Side-chain swaps in a nanobody against RecX

The target is the regulatory protein RecX from Pasteurellaceae.

Target sequence: MGFLDGLGKLAGAAMNEIKEAGERSKVYKQEMLDKSDYELARIFKRDNSLSPIRAGAALQELKSRGYNQDEIKEMVRNA

Starting nanobody, numbered sequentially along the chain: QVQLQESGGGLVQAGGSLRLSCAASGSTFIFSYMGWYRQAPGKLRELVAAIRSNGRTTYADSVKGRFTISRDNAKNTVYLQMNSLKAEDTAVYYCNAHEGFSPSSQAYWGQGTQVTVSS

Structure prediction before any mutation:
């Protein structure tokens, strides 16, 4: 088995993992559109360490709704 | 019970203007957040513009300077003034509204209104 064959398979596997992570991020972002401000803050509070991509999507949606950092911190504290 | 009804969509030539309206019925409270999202065929739904009850607005970069969101709290209605329309603005536009900050708060979507920009 040639060295170039092995590199091709590794590059293909890495690209599949990147594609799947990108698809997961898109799914989370669409999910957040349906969430209330309270639910978004709660998702961020609960998932920040366990599911950073999902927590990040919730935070990004709150920012997109026009909340600043101080407002988001207050929302998270009260969720 | 709460219903959002969009209106004002249609066919318009590039460079033209449209004004979308979204009236909320079945509610006596002021939504903390009202906004417009859009979805073109084969694409994900994306934010266009949003307005909070205190009047603060957010716009997608692709519409900044061309679109203006406003709201009339007495009528529970949000508007989107769309100027300098481009073919890339062709999509179904959805109204979205969210209740205040509580565990029982809900979000609502309208059924959508088609905007088609021809060249």
């Amino acid at each position: 088995m040639g060295f170039l064959d092995g590199l091709g398979k590794l590059a293909g596997a890495a690209m599949n993992e990147i594609k799947e992570a990108g698809e997961r991020s898109k799914v989370y972002k669409q999910e957040m559109l349906d969430k209330s401000d309270y639910e978004l803050a709660r998702i961020f509070k609960r998932d920040n360490s366990l599911s950073p991509i999902r927590a990040g999507a919730a935070l990004q949606e709150l920012k997109s709704r026009g909340y600043n950092q101080d407002e988001i911190k207050e929302m998270v504290r009260n969720a | 019970q709460v219903q959002l009804q969009e209106s004002g969509g249609g066919l318009v030539q590039a460079g033209g203007s449209l004004r979308l309206s979204c009236a909320a019925s079945g509610s006596t409270f002021i939504f903390s957040y009202m906004g417009w999202y859009r979805q073109a065929p084969g694409k994900l739904r994306e934010l266009v513009a949003a307005i909070r009850s205190n009047g603060r607005t957010t716009y997608a970069d692709s519409v900044k300077g061309r679109f203006t969101i406003s709201r009339d709290n007495a009528k529970n209605t949000v508007y989107l003034q769309m100027n300098s329309l481009k073919a890339e603005d062709t999509a179904v536009y959805y109204c979205n509204a969210h209740e205040g900050f509580s565990p029982s708060s809900q979000a609502y979507w309208g059924q959508g209104t088609q905007v088609t920009v021809s060249s």

Every structure and every gain or loss in binding described here comes from computation, and none has been checked by experiment.

Q: Tyr33, in the binder's CDR1, rests against the target's Arg65. What happens when Tyr33Ala removes the ring?

A: The variant is predicted to bind better and becomes the parent, the design on which further swaps are made. Ala33 only grazes Arg65, but the binder's Ala50 now packs against that arginine, while its Arg52 and Thr58 settle against target Gly66 and Ser64, respectively. The ring may have been holding CDR2 away from the surface.

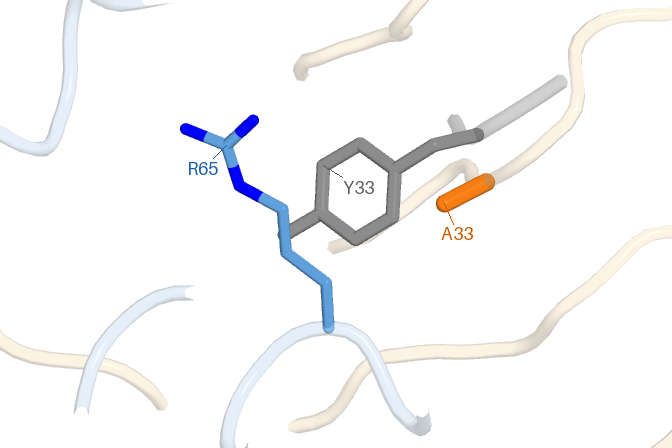
Tyr33Ala beside target Arg65, with the old side chain in gray, the new one in orange and target residues in blue. The close-ups each come from a single predicted structure, whose polar contacts are dashed; the discussion ignores those that don't recur across predictions.

Q: Thr58 in CDR2 lies against target Ser64, and Phe101 in CDR3 sits among target Asp37, Tyr38, Ala41, Met75, Asn78 and Ala79. How does Thr58Ser/Phe101Trp fare?

A: The calculation disfavors the pair. Ser58 hydrogen-bonds to the backbone of Ser64, and Trp101 touches the same residues as the phenylalanine. The lost methyl group or the larger ring could be responsible, and this round cannot separate them.

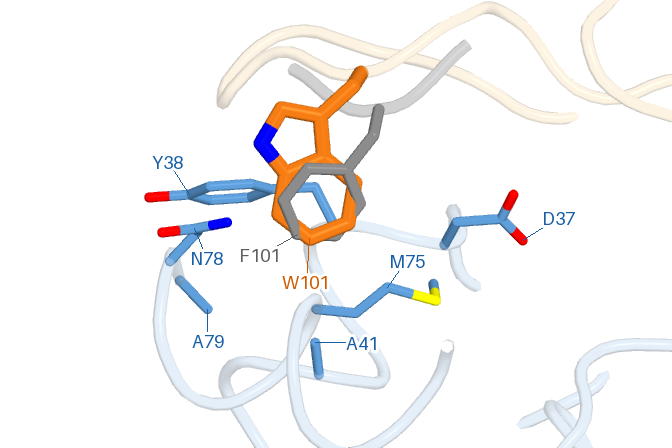
Phe101Trp among target Asp37, Tyr38, Ala41, Met75, Asn78 and Ala79.

Q: Arg56 in CDR2 forms a salt bridge with target Glu71, while Ser105 in CDR3 just brushes target Ser36. What does Arg56Lys/Ser105Met do?

A: It is predicted to bind far worse. Lys56 loses the salt bridge and only skims target Asn68, while Met105 remains marginal at Ser36. The lost bridge is the likelier cause, since lysine is shorter than arginine and lacks its broad hydrogen-bonding head, but the methionine may contribute.

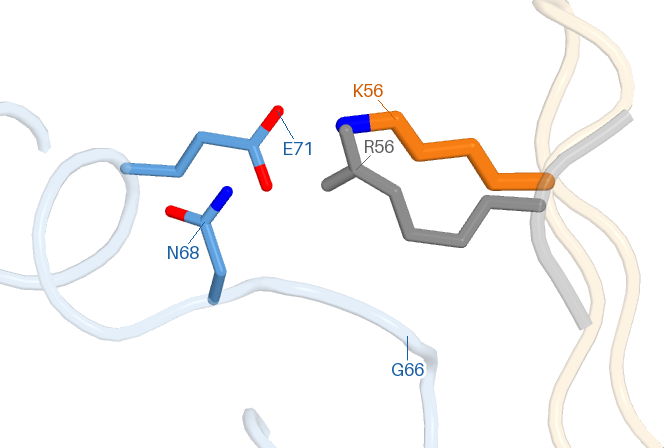
Arg56Lys near target Gly66, Asn68 and Glu71.

Q: The parent's Ala33 hardly reaches target Arg65. What comes of a longer, polar side chain, Ala33Gln?

A: The swap is computed to be unfavorable. Gln33 does pack against Arg65, but the binder's Ala50 stops doing so. As with tyrosine, a larger residue here seems to make its own contact at a neighbor's expense.

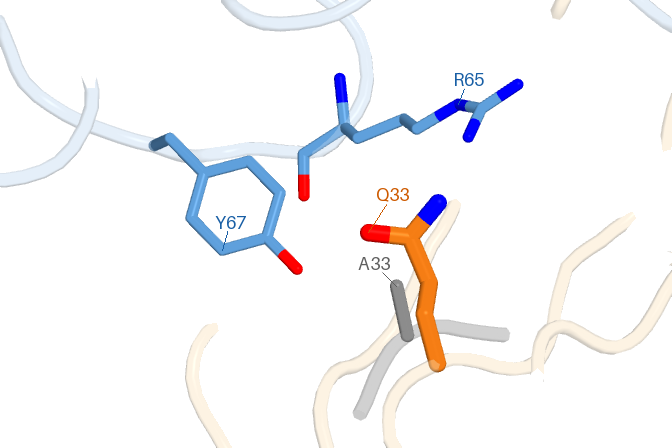
Ala33Gln beside target Arg65 and Tyr67.

Q: Ser32 in CDR1 hydrogen-bonds to target Asp37, and Ser102 in CDR3 lightly touches target Tyr38. Which way does Ser32Pro/Ser102Ile go?

A: Predicted binding gets worse. Pro32 loses the hydrogen bond and has only a faint contact with target Tyr67, while Ile102 gains no real hold on Tyr38. Losing the hydroxyl at 32, or constraining that loop with proline, is a plausible cost, though neither swap is isolated.

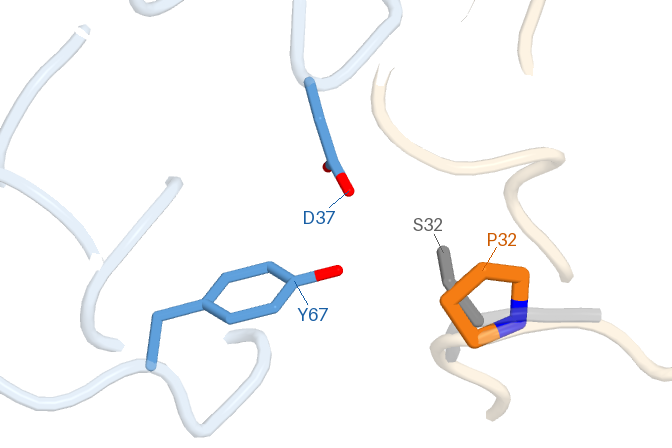
Ser32Pro with target Asp37 and Tyr67.

Q: Arg52 in CDR2 lies along target Arg65, Gly66 and Tyr67 and forms a salt bridge with Glu71. What is the effect of Arg52Lys?

A: Lysine is disfavored by the calculation. It keeps the salt bridge and the contacts with Gly66 and Tyr67, but no longer packs against Arg65. Charge alone is apparently insufficient, and arginine's reach and flat guanidinium group probably fit this surface better.

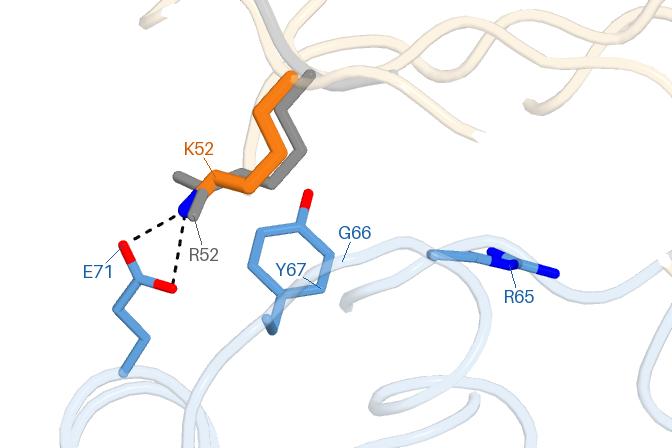
Arg52Lys against target Arg65, Gly66, Tyr67 and Glu71.

Q: His98 in CDR3 packs against target Arg65 and hydrogen-bonds to it. What if His98Glu puts an acid there?

A: This variant is predicted to bind worse. Glu98 makes a salt bridge with Arg65, contacts target Ser36 and Asp37, and hydrogen-bonds to the Asp37 backbone, but it also sits close to that aspartate's negative charge. The framework contacts shift too: binder Tyr37, Leu44 and Arg45 lose contacts with target Leu33, Lys26 and Gln30, respectively, although Arg45 gains a salt bridge with Asp34. Repulsion and these losses may together outweigh the gains.

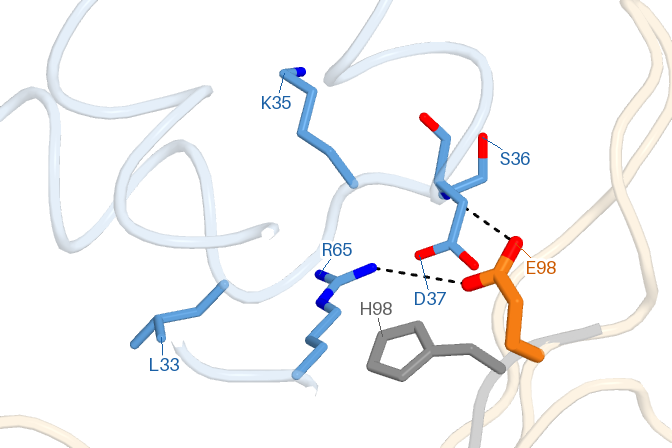
His98Glu among target Leu33, Lys35, Ser36, Asp37 and Arg65.

Q: The binder's Phe101 nestles between the target's Asp37, Tyr38 and Ala41 and its Met75, Asn78 and Ala79. How does Phe101Trp do alone?

A: It is computed to be unfavorable. Tryptophan reaches no new partners, which suggests that phenylalanine already fills the site. This swap could account for the result of the second round, leaving the effect of Thr58Ser unknown.

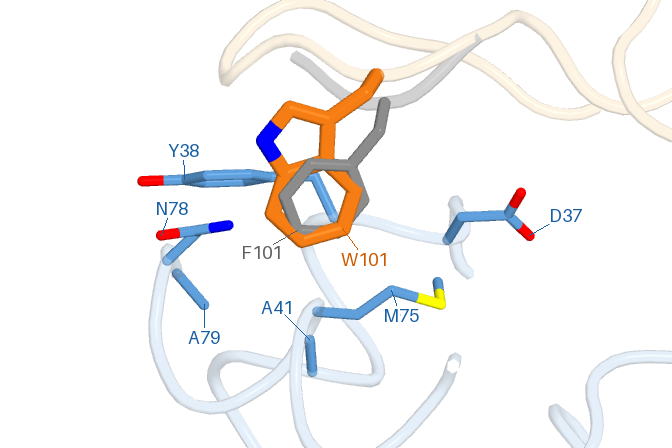
Phe101Trp with target Asp37, Tyr38, Ala41, Met75, Asn78 and Ala79.

Q: In CDR3, Ser102 grazes target Tyr38, and Ala107 has only glancing contact with target Asp34 and Lys35. What follows from Ser102Gly/Ala107Leu?

A: The combination is disfavored by the calculation, so the parent still carries only Tyr33Ala. Leu107 packs against Asp34, and Gly102 stays at the fringe of Tyr38. These contacts do not explain the loss, though glycine might make the loop too flexible.

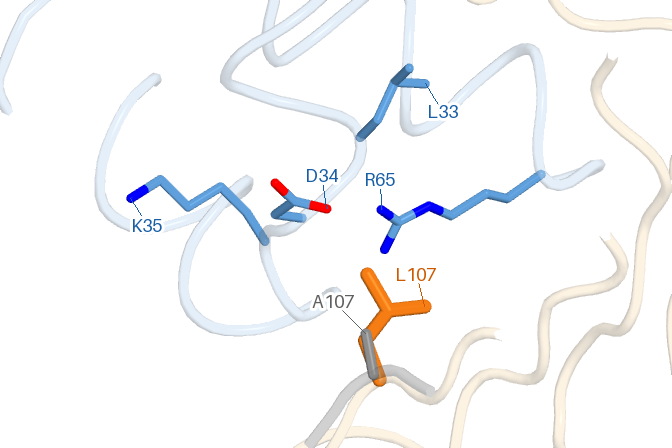
Ala107Leu near target Leu33, Asp34, Lys35 and Arg65.

Q: The binder's Thr58 leans on target Ser64, and its His98 both contacts and hydrogen-bonds to target Arg65. What does Thr58Val/His98Thr bring?

A: The pair is predicted to bind better, and both swaps join the parent. Val58 only skims target Lys63, Ser64 and Gly66. Thr98 stays against Arg65 without the hydrogen bond, and the binder's Ala33 now packs against that arginine too. A compact, neutral residue at 98 may let Arg65 seat more snugly, but the credit cannot be divided between the swaps.

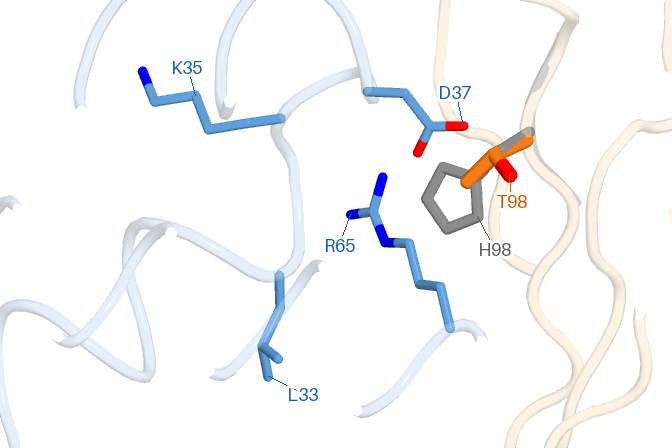
His98Thr among target Leu33, Lys35, Asp37 and Arg65.

Q: In this parent, Ala33 sits directly against target Arg65. How does Ala33Gln fare in the new setting?

A: The calculation strongly disfavors it. Gln33 makes only slight contact with Arg65 and Tyr67, and the binder's Ala50 again loses Arg65. Hydrogen bonds from binder Ser32 to target Tyr67 and from the binder's Arg45 backbone to target Gln30 also vanish, although Val58 gains packing against target Gly66. Extra bulk at 33 probably unsettles a close fit.

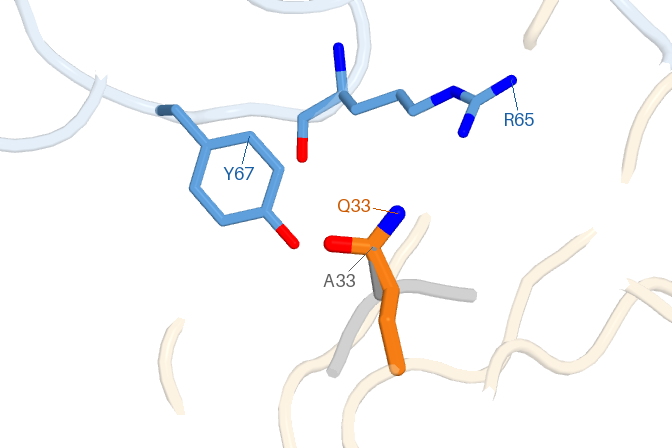
Ala33Gln with target Arg65 and Tyr67.

Q: In CDR2, Asn54 just reaches target Glu71, and Val58 brushes target Lys63, Ser64 and Gly66. What about Asn54Arg/Val58Thr?

A: The variant is predicted to bind much worse. Arg54 finds no lasting partner, and Thr58 touches as lightly as valine did. The binder's Arg52 loses a hydrogen bond to the Gly66 backbone, while new ones join binder Ser32 to target Asp37 and the binder's Ser105 backbone to target Ser36. Another positive charge beside Arg52 and Arg56 may disturb the loop, or valine may suit position 58 better.

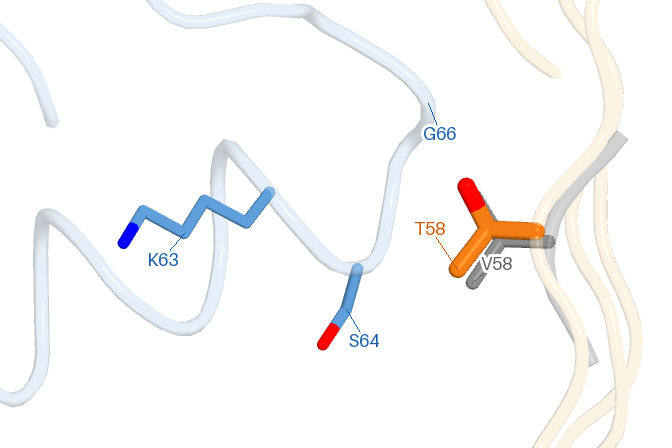
Val58Thr beside target Lys63, Ser64 and Gly66.

Q: The parent's Arg52 covers target Gly66 and Tyr67, hydrogen-bonds to the Gly66 backbone and pairs with Glu71. What results from an aromatic ring, Arg52Tyr?

A: This is computed to be highly unfavorable. The variant cannot be placed reliably on the target, so there are no new contacts to describe. Tyrosine cannot form the salt bridge, which is a likely part of the reason.

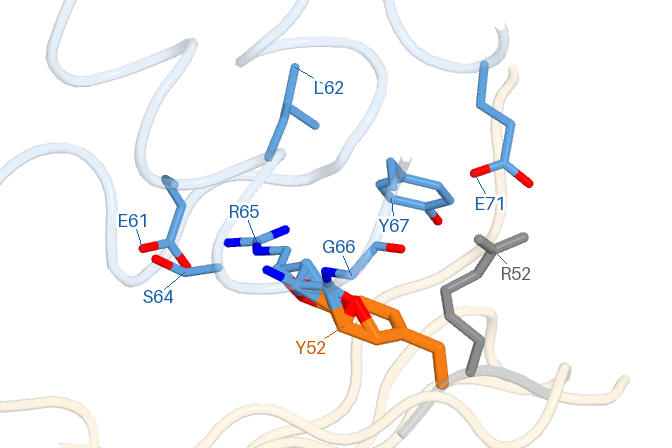
Arg52Tyr with nearby target residues, including Arg65, Gly66, Tyr67 and Glu71.

Q: The binder's Ala107 lies at the edge of target Asp34, Lys35 and Ser36. What does Ala107Leu do by itself?

A: It is favored by the calculation and enters the parent. Leu107 packs against Asp34, and the binder's Thr98 gains both packing and a hydrogen bond with target Asp37. Leucine seems to fill space that alanine leaves open. The earlier loss with Ser102Gly/Ala107Leu may therefore reflect the glycine, although that parent also differed at 58 and 98.

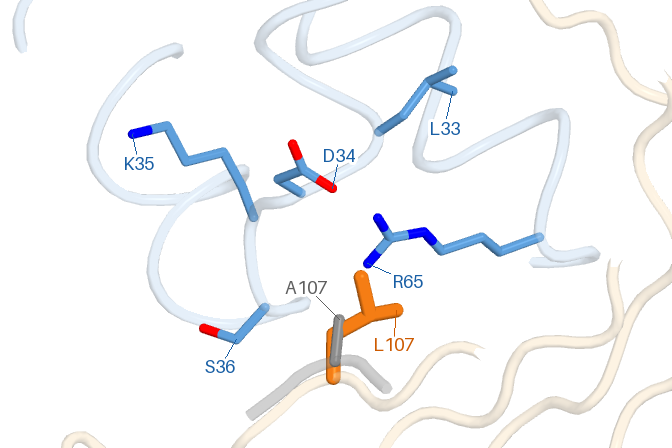
Ala107Leu among target Leu33, Asp34, Lys35, Ser36 and Arg65.

Q: The binder's Ser105 has only a passing contact with target Ser36. What happens when Ser105Gly removes its side chain?

A: Predicted binding is about the same, and the parent keeps its serine. Gly105 still grazes Ser36, while the binder's Phe101 loses packing with target Asp37 and Ala41 at no evident cost. The serine side chain appears to contribute little.

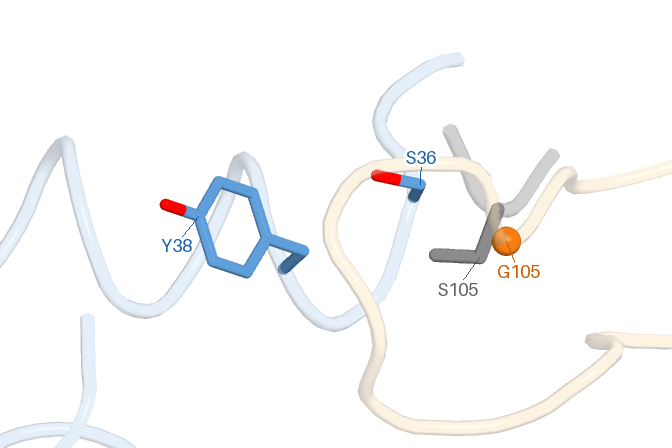
Ser105Gly near target Ser36 and Tyr38.

Q: The binder's Arg52 rests on target Gly66 and Tyr67 and bridges to Glu71, while its Ser105 skims target Ser36. How does the hydrophobic pair Arg52Leu/Ser105Phe fare?

A: It is predicted to bind far worse, and no dependable binding arrangement emerges. Loss of the arginine is the likely cause, given the results with lysine and tyrosine, though a bulky residue at 105 may add to the penalty.

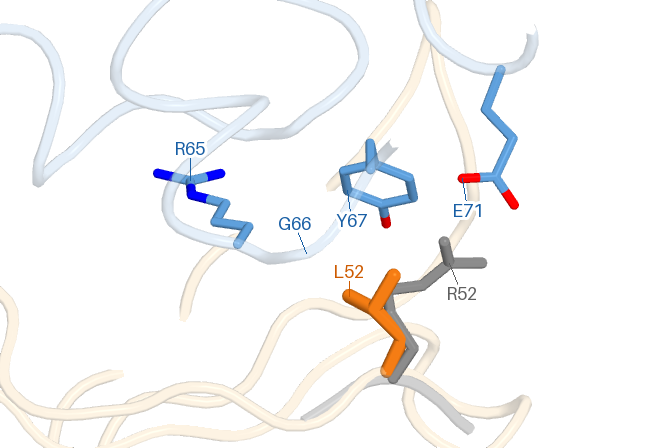
Arg52Leu, with the variant laid onto the parent's pose, beside target Arg65, Gly66, Tyr67 and Glu71.

The best design carries Tyr33Ala/Thr58Val/His98Thr/Ala107Leu. It is predicted to bind far better than the starting nanobody, and its interface is modelled with confidence.

Final sequence: QVQLQESGGGLVQAGGSLRLSCAASGSTFIFSAMGWYRQAPGKLRELVAAIRSNGRTVYADSVKGRFTISRDNAKNTVYLQMNSLKAEDTAVYYCNATEGFSPSSQLYWGQGTQVTVSS

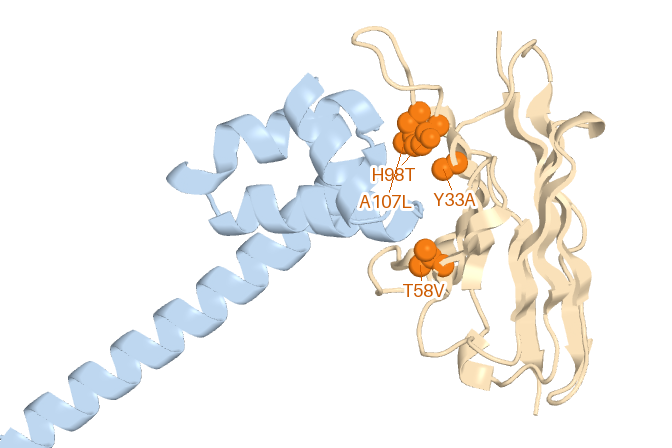
The whole final complex, with the target in pale blue, the binder in pale orange and the side chains that differ from the start as orange spheres.

For this target, the predictions favor arginines at binder positions 52 and 56, where they pair with target Glu71 and lie along the loop from Gly66 to Asn68. They prefer phenylalanine to tryptophan at 101, between the target helices bearing Tyr38 and Met75. Around target Arg65 they favor compact, neutral side chains: alanine at 33, which appears to let Ala50 pack as well, and threonine at 98, whose benefit is seen only together with valine at 58. Leucine is preferred to alanine at 107, against target Asp34.

The modelled interface also rests on binder residues that no round changes. Framework Tyr37, Arg45 and Trp109 gather around target Leu33 and hydrogen-bond to Glu61, Gln30 and Asp34, respectively. Leu44 covers target Lys26 and Gln30, Leu47 meets target Ser64, and Pro103 in CDR3 lies against target Tyr38.

The calculations argue against replacing the binder's Arg52, even with lysine, against bulk at 33, and against an acid at 98, close to target Asp37. Lysine at 56, proline at 32, arginine at 54, glycine or isoleucine at 102, and large hydrophobic residues at 105 also warrant caution, though each is disfavored only as part of a pair.